# Antibody contacts on a Turicibacter DUF2642 domain-containing protein

Target sequence: MTSLGEVQLEGYYDLFVYETLFSVIGATLKIQMSTGSIEGKLIGAKPDHVILESNGNTFFIRIKEIVWIMPVK

Starting antibody Fv: VH: QVQLVQSGAEVKETGESLNISCKVSGNSSNRYYVSWVRQMPGNGLEWMGRISPAFSVINYRPSFQGHVTISADKSTSTAYLQWRSLKASDTAMYYCARDGFILSPGGYLLITIDIWGQGTMVTVSS VL: EIVMTQSPLTLPVTPGAPASISCRSSQSLVNFDGSSLLDWYLQKPGQSPQLLIYLASTRASGVPDRFSGSGSGTDFTLKISRVEAEDVGVYYCMQTRDGYDFGQGTRLEIK

Predicted starting complex, target first:
Amino acid sequence: MTSLGEVQLEGYYDLFVYETLFSVIGATLKIQMSTGSIEGKLIGAKPDHVILESNGNTFFIRIKEIVWIMPVK
Amino acid sequence: QVQLVQSGAEVKETGESLNISCKVSGNSSNRYYVSWVRQMPGNGLEWMGRISPAFSVINYRPSFQGHVTISADKSTSTAYLQWRSLKASDTAMYYCARDGFILSPGGYLLITIDIWGQGTMVTVSS
Amino acid sequence: EIVMTQSPLTLPVTPGAPASISCRSSQSLVNFDGSSLLDWYLQKPGQSPQLLIYLASTRASGVPDRFSGSGSGTDFTLKISRVEAEDVGVYYCMQTRDGYDFGQGTRLEIK
């Protein structure tokens, strides 16, 4: 039986986005938000945000602010 | 429970094509990476690249790009390593491996190689 | 690519004695959260590699307590407190910060 029962259920559709990120950790992504887009390497993820490295900078991007994700490499 | 089962040993000649396979079974989802690692006779391990079968996202080590093709069939949970034209220097043991999920101390999801296939020995004679 | 350098390349050890294997990276392996992105693998004779340590110091499931990893940044150490016959094989460090790069391997032998 898994020990992660109730903690990951907030934002059910955001959990699907988080699960999709499992398959692209370490890949370069283009991430679209309502205010613009950013391209960088996905270097970490939590259920509520991702960590993107772009041009030597580290970005903490909330998953609920993501419109779409496109792997570019 | 998760197993990576590779296709059998191959004995080939220079110039022939080859496709070896790695079937992943027992994984709870189709969201994972499969890495390929080469071990030349008497030598250490060399990571060749990996593929995310769910999205066909491929990362090659630059020295292997153009020399091999990594692909996958999501419907059969099988990853492939392919040569168009084998060289004698391609003689090696080839492992597939799953890049599994781990948690950092801060609770971030990361990946690393955690489960290895049994290896496929490829022998190329000139 | 990150160059991973192991020492020694061959390590003869008396059964029951401690062993220590060094691994240095050409670049820092420190992640954004302070953890070090360094794994250790053992390849026993005739077998596939197996994960021993990840994140520099965390033992993988089923790995005996006599194995411990330490270090951060660019300098890492794998220690075996009491070497047993089943520990014979080649030990590899591997960086996970940018793709994967293995060290050359350290062959542990019983003398």

## The site

In the starting design, the VH loops surrounded target F22, S23 and V24 on a helix and the adjacent loop residue I25. CDR-H3 also reached the strand residues A45, K46, H49 and I51, while VL made salt bridges to K41 and E53.

All structures and binding outcomes here were computed, not measured. Numbering runs sequentially along each chain. Antibody residues carry VH or VL, and other residues are the target's. Each mutant was compared with its parent, the best design at that point.

## CDR-H3 and the surroundings of F22

For the VH G107N+L109F mutant, predicted binding weakened. VH G107 had grazed A45 and K46, while VH L109 had packed against F22 and I25 and shared a backbone hydrogen bond with A45. The mutant could not be placed reliably, leaving the cause unclear.

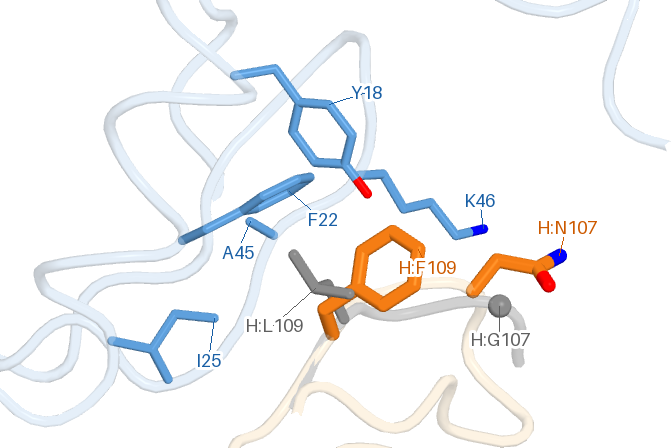
VH G107N+L109F laid onto the parent's pose near F22, I25, A45 and K46, with old side chains gray, new ones orange and target residues blue. Dashes in these pictures mark polar contacts in a single prediction; the text follows the consensus of the predictions, so the two can differ.

Computed against the parent, VH F101H was positive for binding. The phenylalanine had packed against F22 and I25. Histidine gave up I25 but stayed against F22 and hydrogen-bonded to its backbone, suggesting that a ring with a polar group suited this spot. This mutant became the parent.

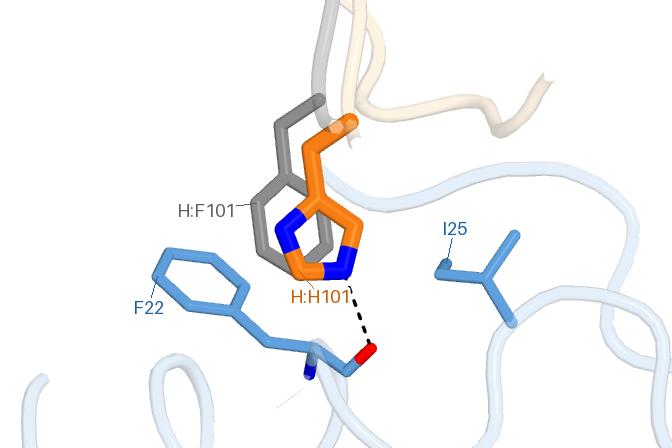
VH F101H beside target F22 and I25.

When VH Y33F+L109F was introduced, the predicted verdict was impairment. Phenylalanine at VH 33 lacked the hydroxyl available for tyrosine's hydrogen bond to the I25 backbone, a plausible cost. However, no dependable pose emerged, and VH L109F could also have been responsible.

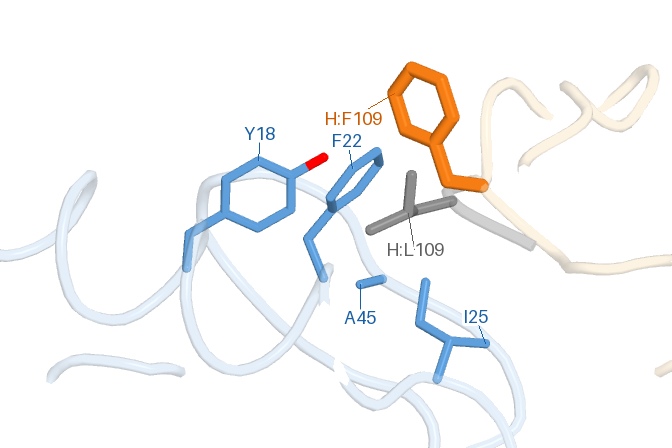
VH L109F among target Y18, F22, I25 and A45.

As a result of VH Y33W+V57L+L109Y, predicted affinity increased. VH W33 kept the bond to the I25 backbone, presumably through its indole NH, and shifted its packing from S23, V24 and I25 to A27. The longer VH L57 reached V24 as well as P71. VH Y109 stopped packing on I25 but retained F22 and the A45 backbone bond, so an aromatic ring could fit there. All three were carried forward, their separate contributions unknown.

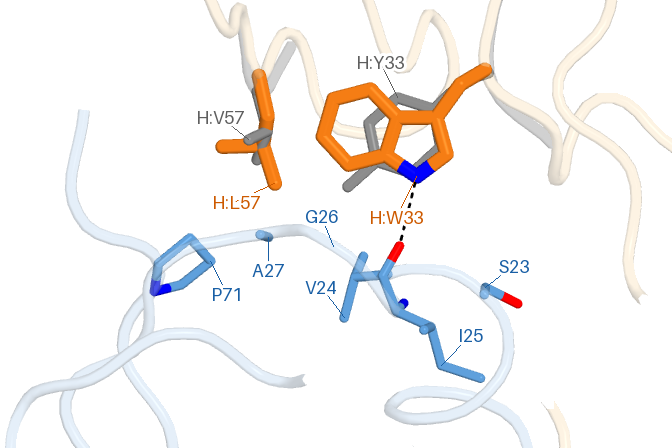
VH Y33W+V57L beside the target's S23–A27 stretch and P71.

## The aromatic contacts and the P71 edge

The VH R31K+Y108A mutant's modelled affinity was much lower than the parent's. VH R31 had rested on S23, while VH Y108 had lain across A45, K46, H49 and I51 and hydrogen-bonded to H49. Alanine could supply neither that surface nor that bond, making it the likelier cause, though the mutant gave no trustworthy pose to check.

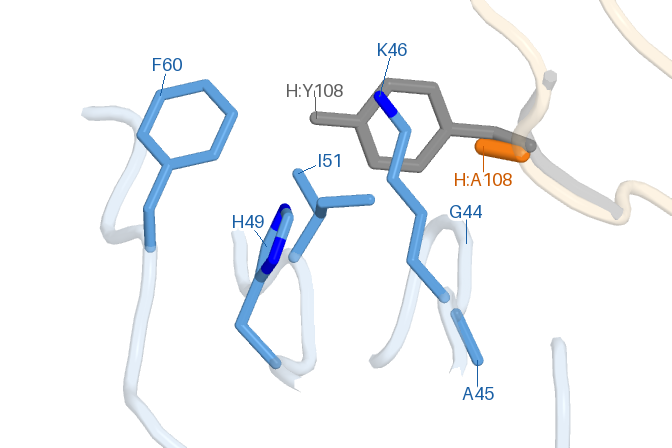
VH Y108A against target A45, K46, H49, I51 and F60.

VH W33Y+H101F was expected to weaken the complex greatly. The parent's tryptophan and histidine had bonded to the backbones of I25 and F22, and phenylalanine could not replace the latter bond. The mutant's placement was uncertain. Both restored residues had been accommodated in the starting design, so their effect probably depended on their surroundings.

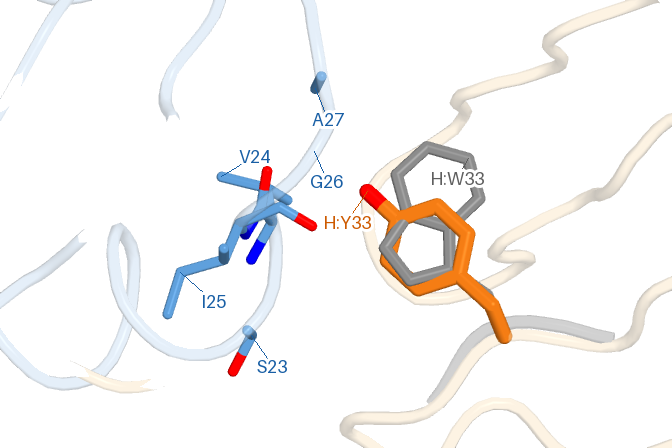
VH W33Y laid onto the parent's pose beside target S23–A27.

For VH L57V+L103R, the computed strength of binding shrank. Valine kept P71 but no longer reached V24, and VH 103 made no lasting target contact as either residue. Elsewhere, VL F32 lost G44 and VL R97 came near the like-charged K41. Lost packing and repulsion may both have contributed.

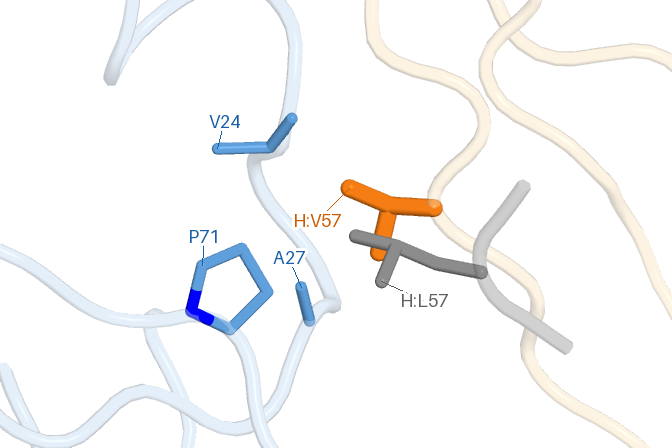
VH L57V near target V24, A27 and P71.

Modelling of VH L57Y+Y109L came out negative for binding. VH Y57 traded V24 for A27 and V72, kept P71, and hydrogen-bonded to the backbones of T28 and V72. VH L109 regained packing on I25 and A45. Although VH R31 lost S23 and VL F32 lost F60, the contacts gave no clear reason for the decline.

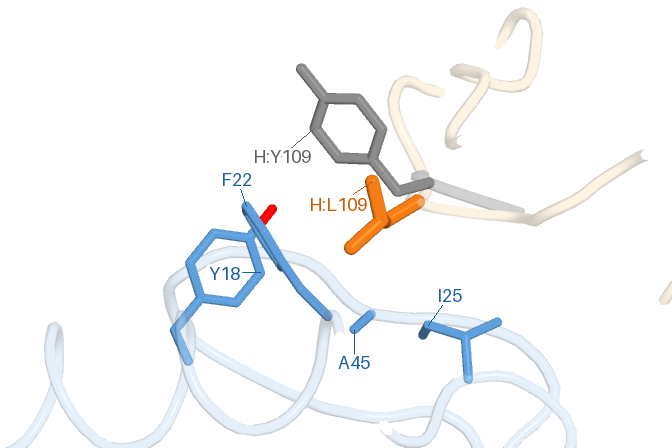
VH Y109L among target Y18, F22, I25 and A45.

## Loop backbones and the I25 patch

With VH P53L+G106S introduced, the prediction was an improvement. VH 53 had no steady contact before or after, and VH S106 kept glycine's backbone hydrogen bond to K46. VH F55 even lost S23, and VL F32 lost G44. The contacts did not explain the gain, though exchanging proline and glycine can alter a loop's preferred shape. The pair passed into the new parent.

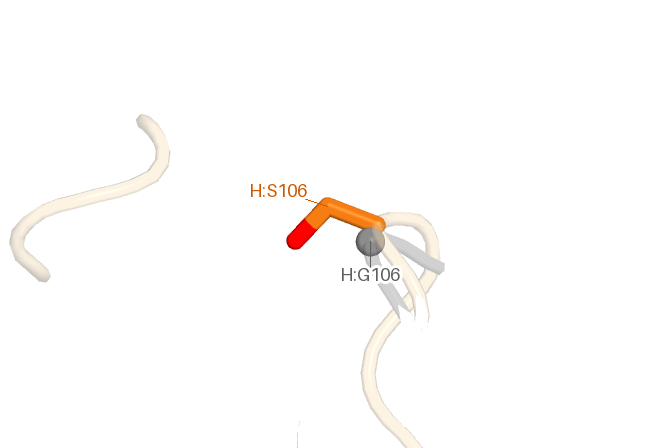
VH G106S, with no target residue close enough to be drawn.

VH L110P caused a large fall in predicted affinity. Leucine had only brushed I25, I43 and G44, and proline brushed I25 alone. More tellingly, VH Y109 lost its backbone bond to A45, VH Y108 lost its packing there, and VL R97 approached K41. Proline restricts the backbone and lacks an amide hydrogen, so it probably distorted the segment that presented both tyrosines.

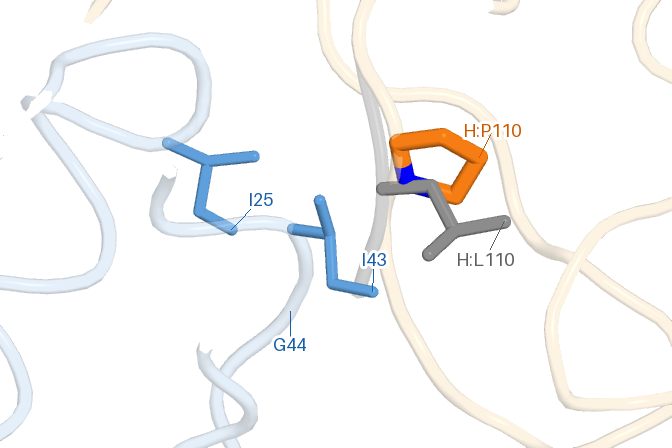
VH L110P near target I25, I43 and G44.

Compared with the parent, VH W33Y+I111T had far lower computed affinity. Tyrosine bonded to the backbones of V24 and I25 but lost tryptophan's packing on A27, and VH R50 lost its bond to the G26 backbone. VH T111 still touched I25, offering a smaller, more polar partner to that hydrophobic side chain. Either substitution could have been costly.

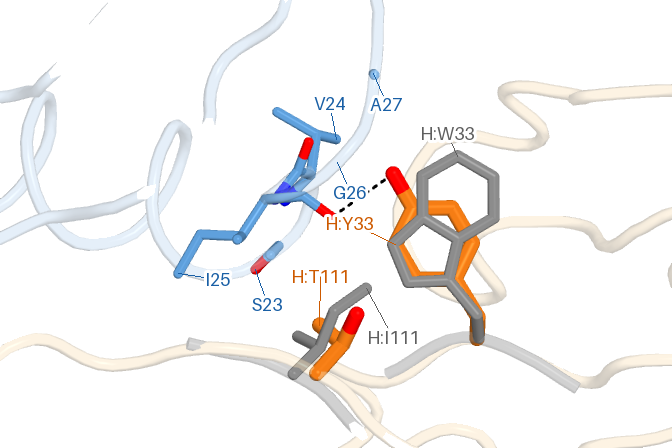
VH W33Y+I111T beside target S23, V24, I25, G26 and A27.

## CDR-H1 and CDR-H2 along the helix and strands

VH S52V was expected to leave the complex about as strong as before. Serine and valine both just skimmed S23 and V24, and VH F55's loss of T20 had no evident cost. The serine hydroxyl, which had bonded to S23 in the starting design, seemed dispensable here. The parent was retained.

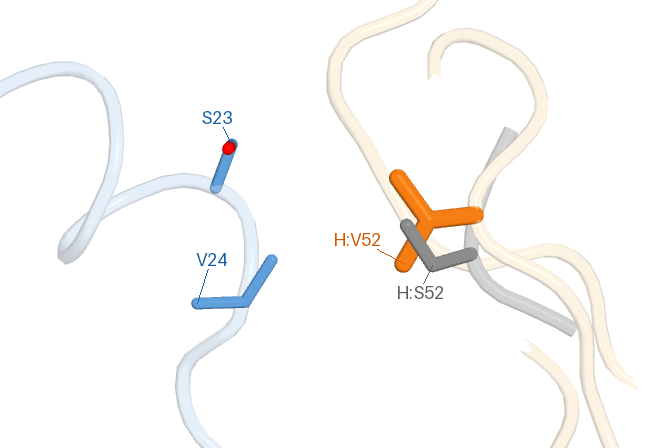
VH S52V next to target S23 and V24.

For the VH L57F+Y108W mutant, predicted binding declined. VH F57 added A27 and L29 to leucine's contacts. VH W108 spread onto G44, V50 and F60 but lost the hydrogen bond to H49. That bond may have mattered more than the extra surface, although the larger ring at VH 57 could also have fitted poorly.

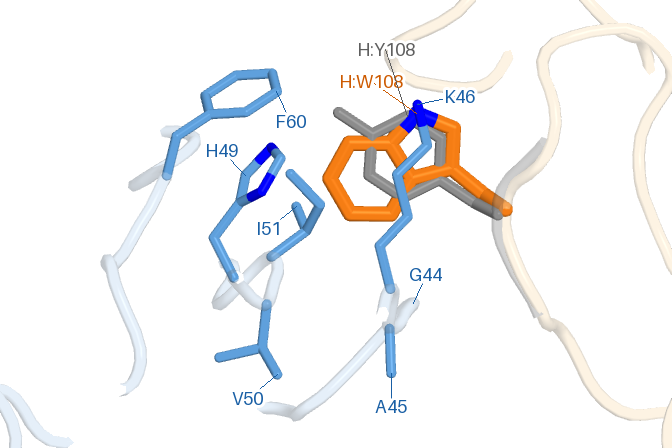
VH Y108W against target G44, A45, K46, H49, V50, I51 and F60.

VH S29F+S52G was computed to be favorable for binding. Neither new residue held a steady target contact, but their neighbors shifted. VH W33 gained G26, VH F55 gained P71 and VH L57 gained K73, while VH W33 and VH L57 left V24 and VH R31 left S23. The loops may have settled differently, an indirect effect that could not be assigned to either substitution. Both were kept.

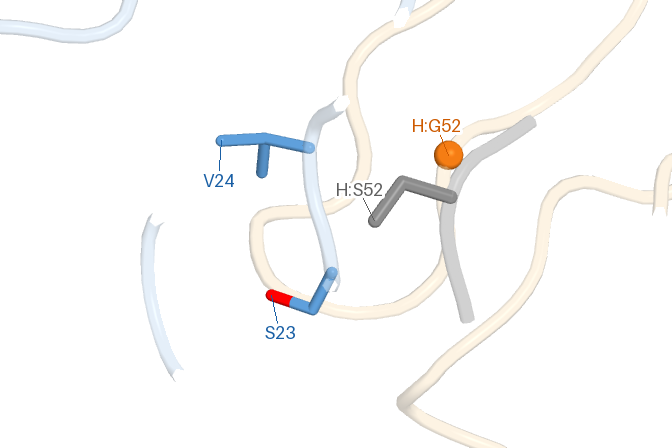
VH S52G next to target S23 and V24.

Once VH R31N+W33D was introduced, the modelled outcome was severe impairment. VH N31 touched S23 instead of F22. The short, charged VH D33 lost tryptophan's bond to I25 and its packing on G26 and A27, and VH R50 lost its G26 bond. Aspartate's carboxylate cannot donate to a backbone carbonyl, which probably made it a poor replacement. A new salt bridge from VL D98 to K41 did not compensate.

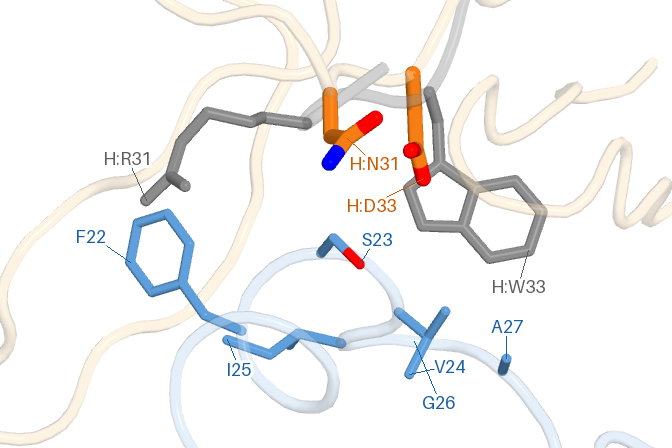
VH R31N+W33D along target F22–A27.

## The resulting interface

The best design carried VH S29F+Y33W+S52G+P53L+V57L+F101H+G106S+L109Y, with VL unchanged. It had a confidently modelled interface and was predicted to bind far better than the starting design.

Its sequence was: VH: QVQLVQSGAEVKETGESLNISCKVSGNSFNRYWVSWVRQMPGNGLEWMGRIGLAFSLINYRPSFQGHVTISADKSTSTAYLQWRSLKASDTAMYYCARDGHILSPSGYYLITIDIWGQGTMVTVSS VL: EIVMTQSPLTLPVTPGAPASISCRSSQSLVNFDGSSLLDWYLQKPGQSPQLLIYLASTRASGVPDRFSGSGSGTDFTLKISRVEAEDVGVYYCMQTRDGYDFGQGTRLEIK

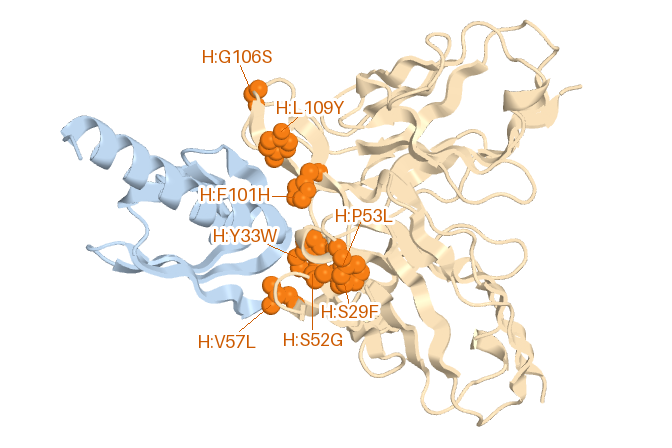
The whole final complex, with the target pale blue, the binder pale orange and side chains that differ from the start as orange spheres.

The predictions favored rings that combined packing with a hydrogen bond: histidine at VH 101 for F22 and its backbone, tryptophan at VH 33 for I25–A27, and tyrosine at VH 108 for H49 and its neighbors. Of these, only the histidine was tested alone. They also favored an undisturbed CDR-H3 backbone, bonding to K46 through VH S106 and to A45 through VH Y109, whose ring lay on F22.

Around that core, the preferred design placed hydrophobic side chains against I25 (VH I111), P71 (VH F55 and VH L57), and I43 and I51 (VL F32). Arginines packed on F22 (VH R31), bonded to the G26 backbone (VH R50) and paired with E53 (VL R97).

The clearest thing to avoid was proline at VH 110. On evidence from combined substitutions, the predictions also disfavored replacing VH W33 or VH Y108, putting phenylalanine at VH 109 or threonine at VH 111, and making VH L57 either smaller or aromatic. Extra contacts alone did not ensure better predicted binding.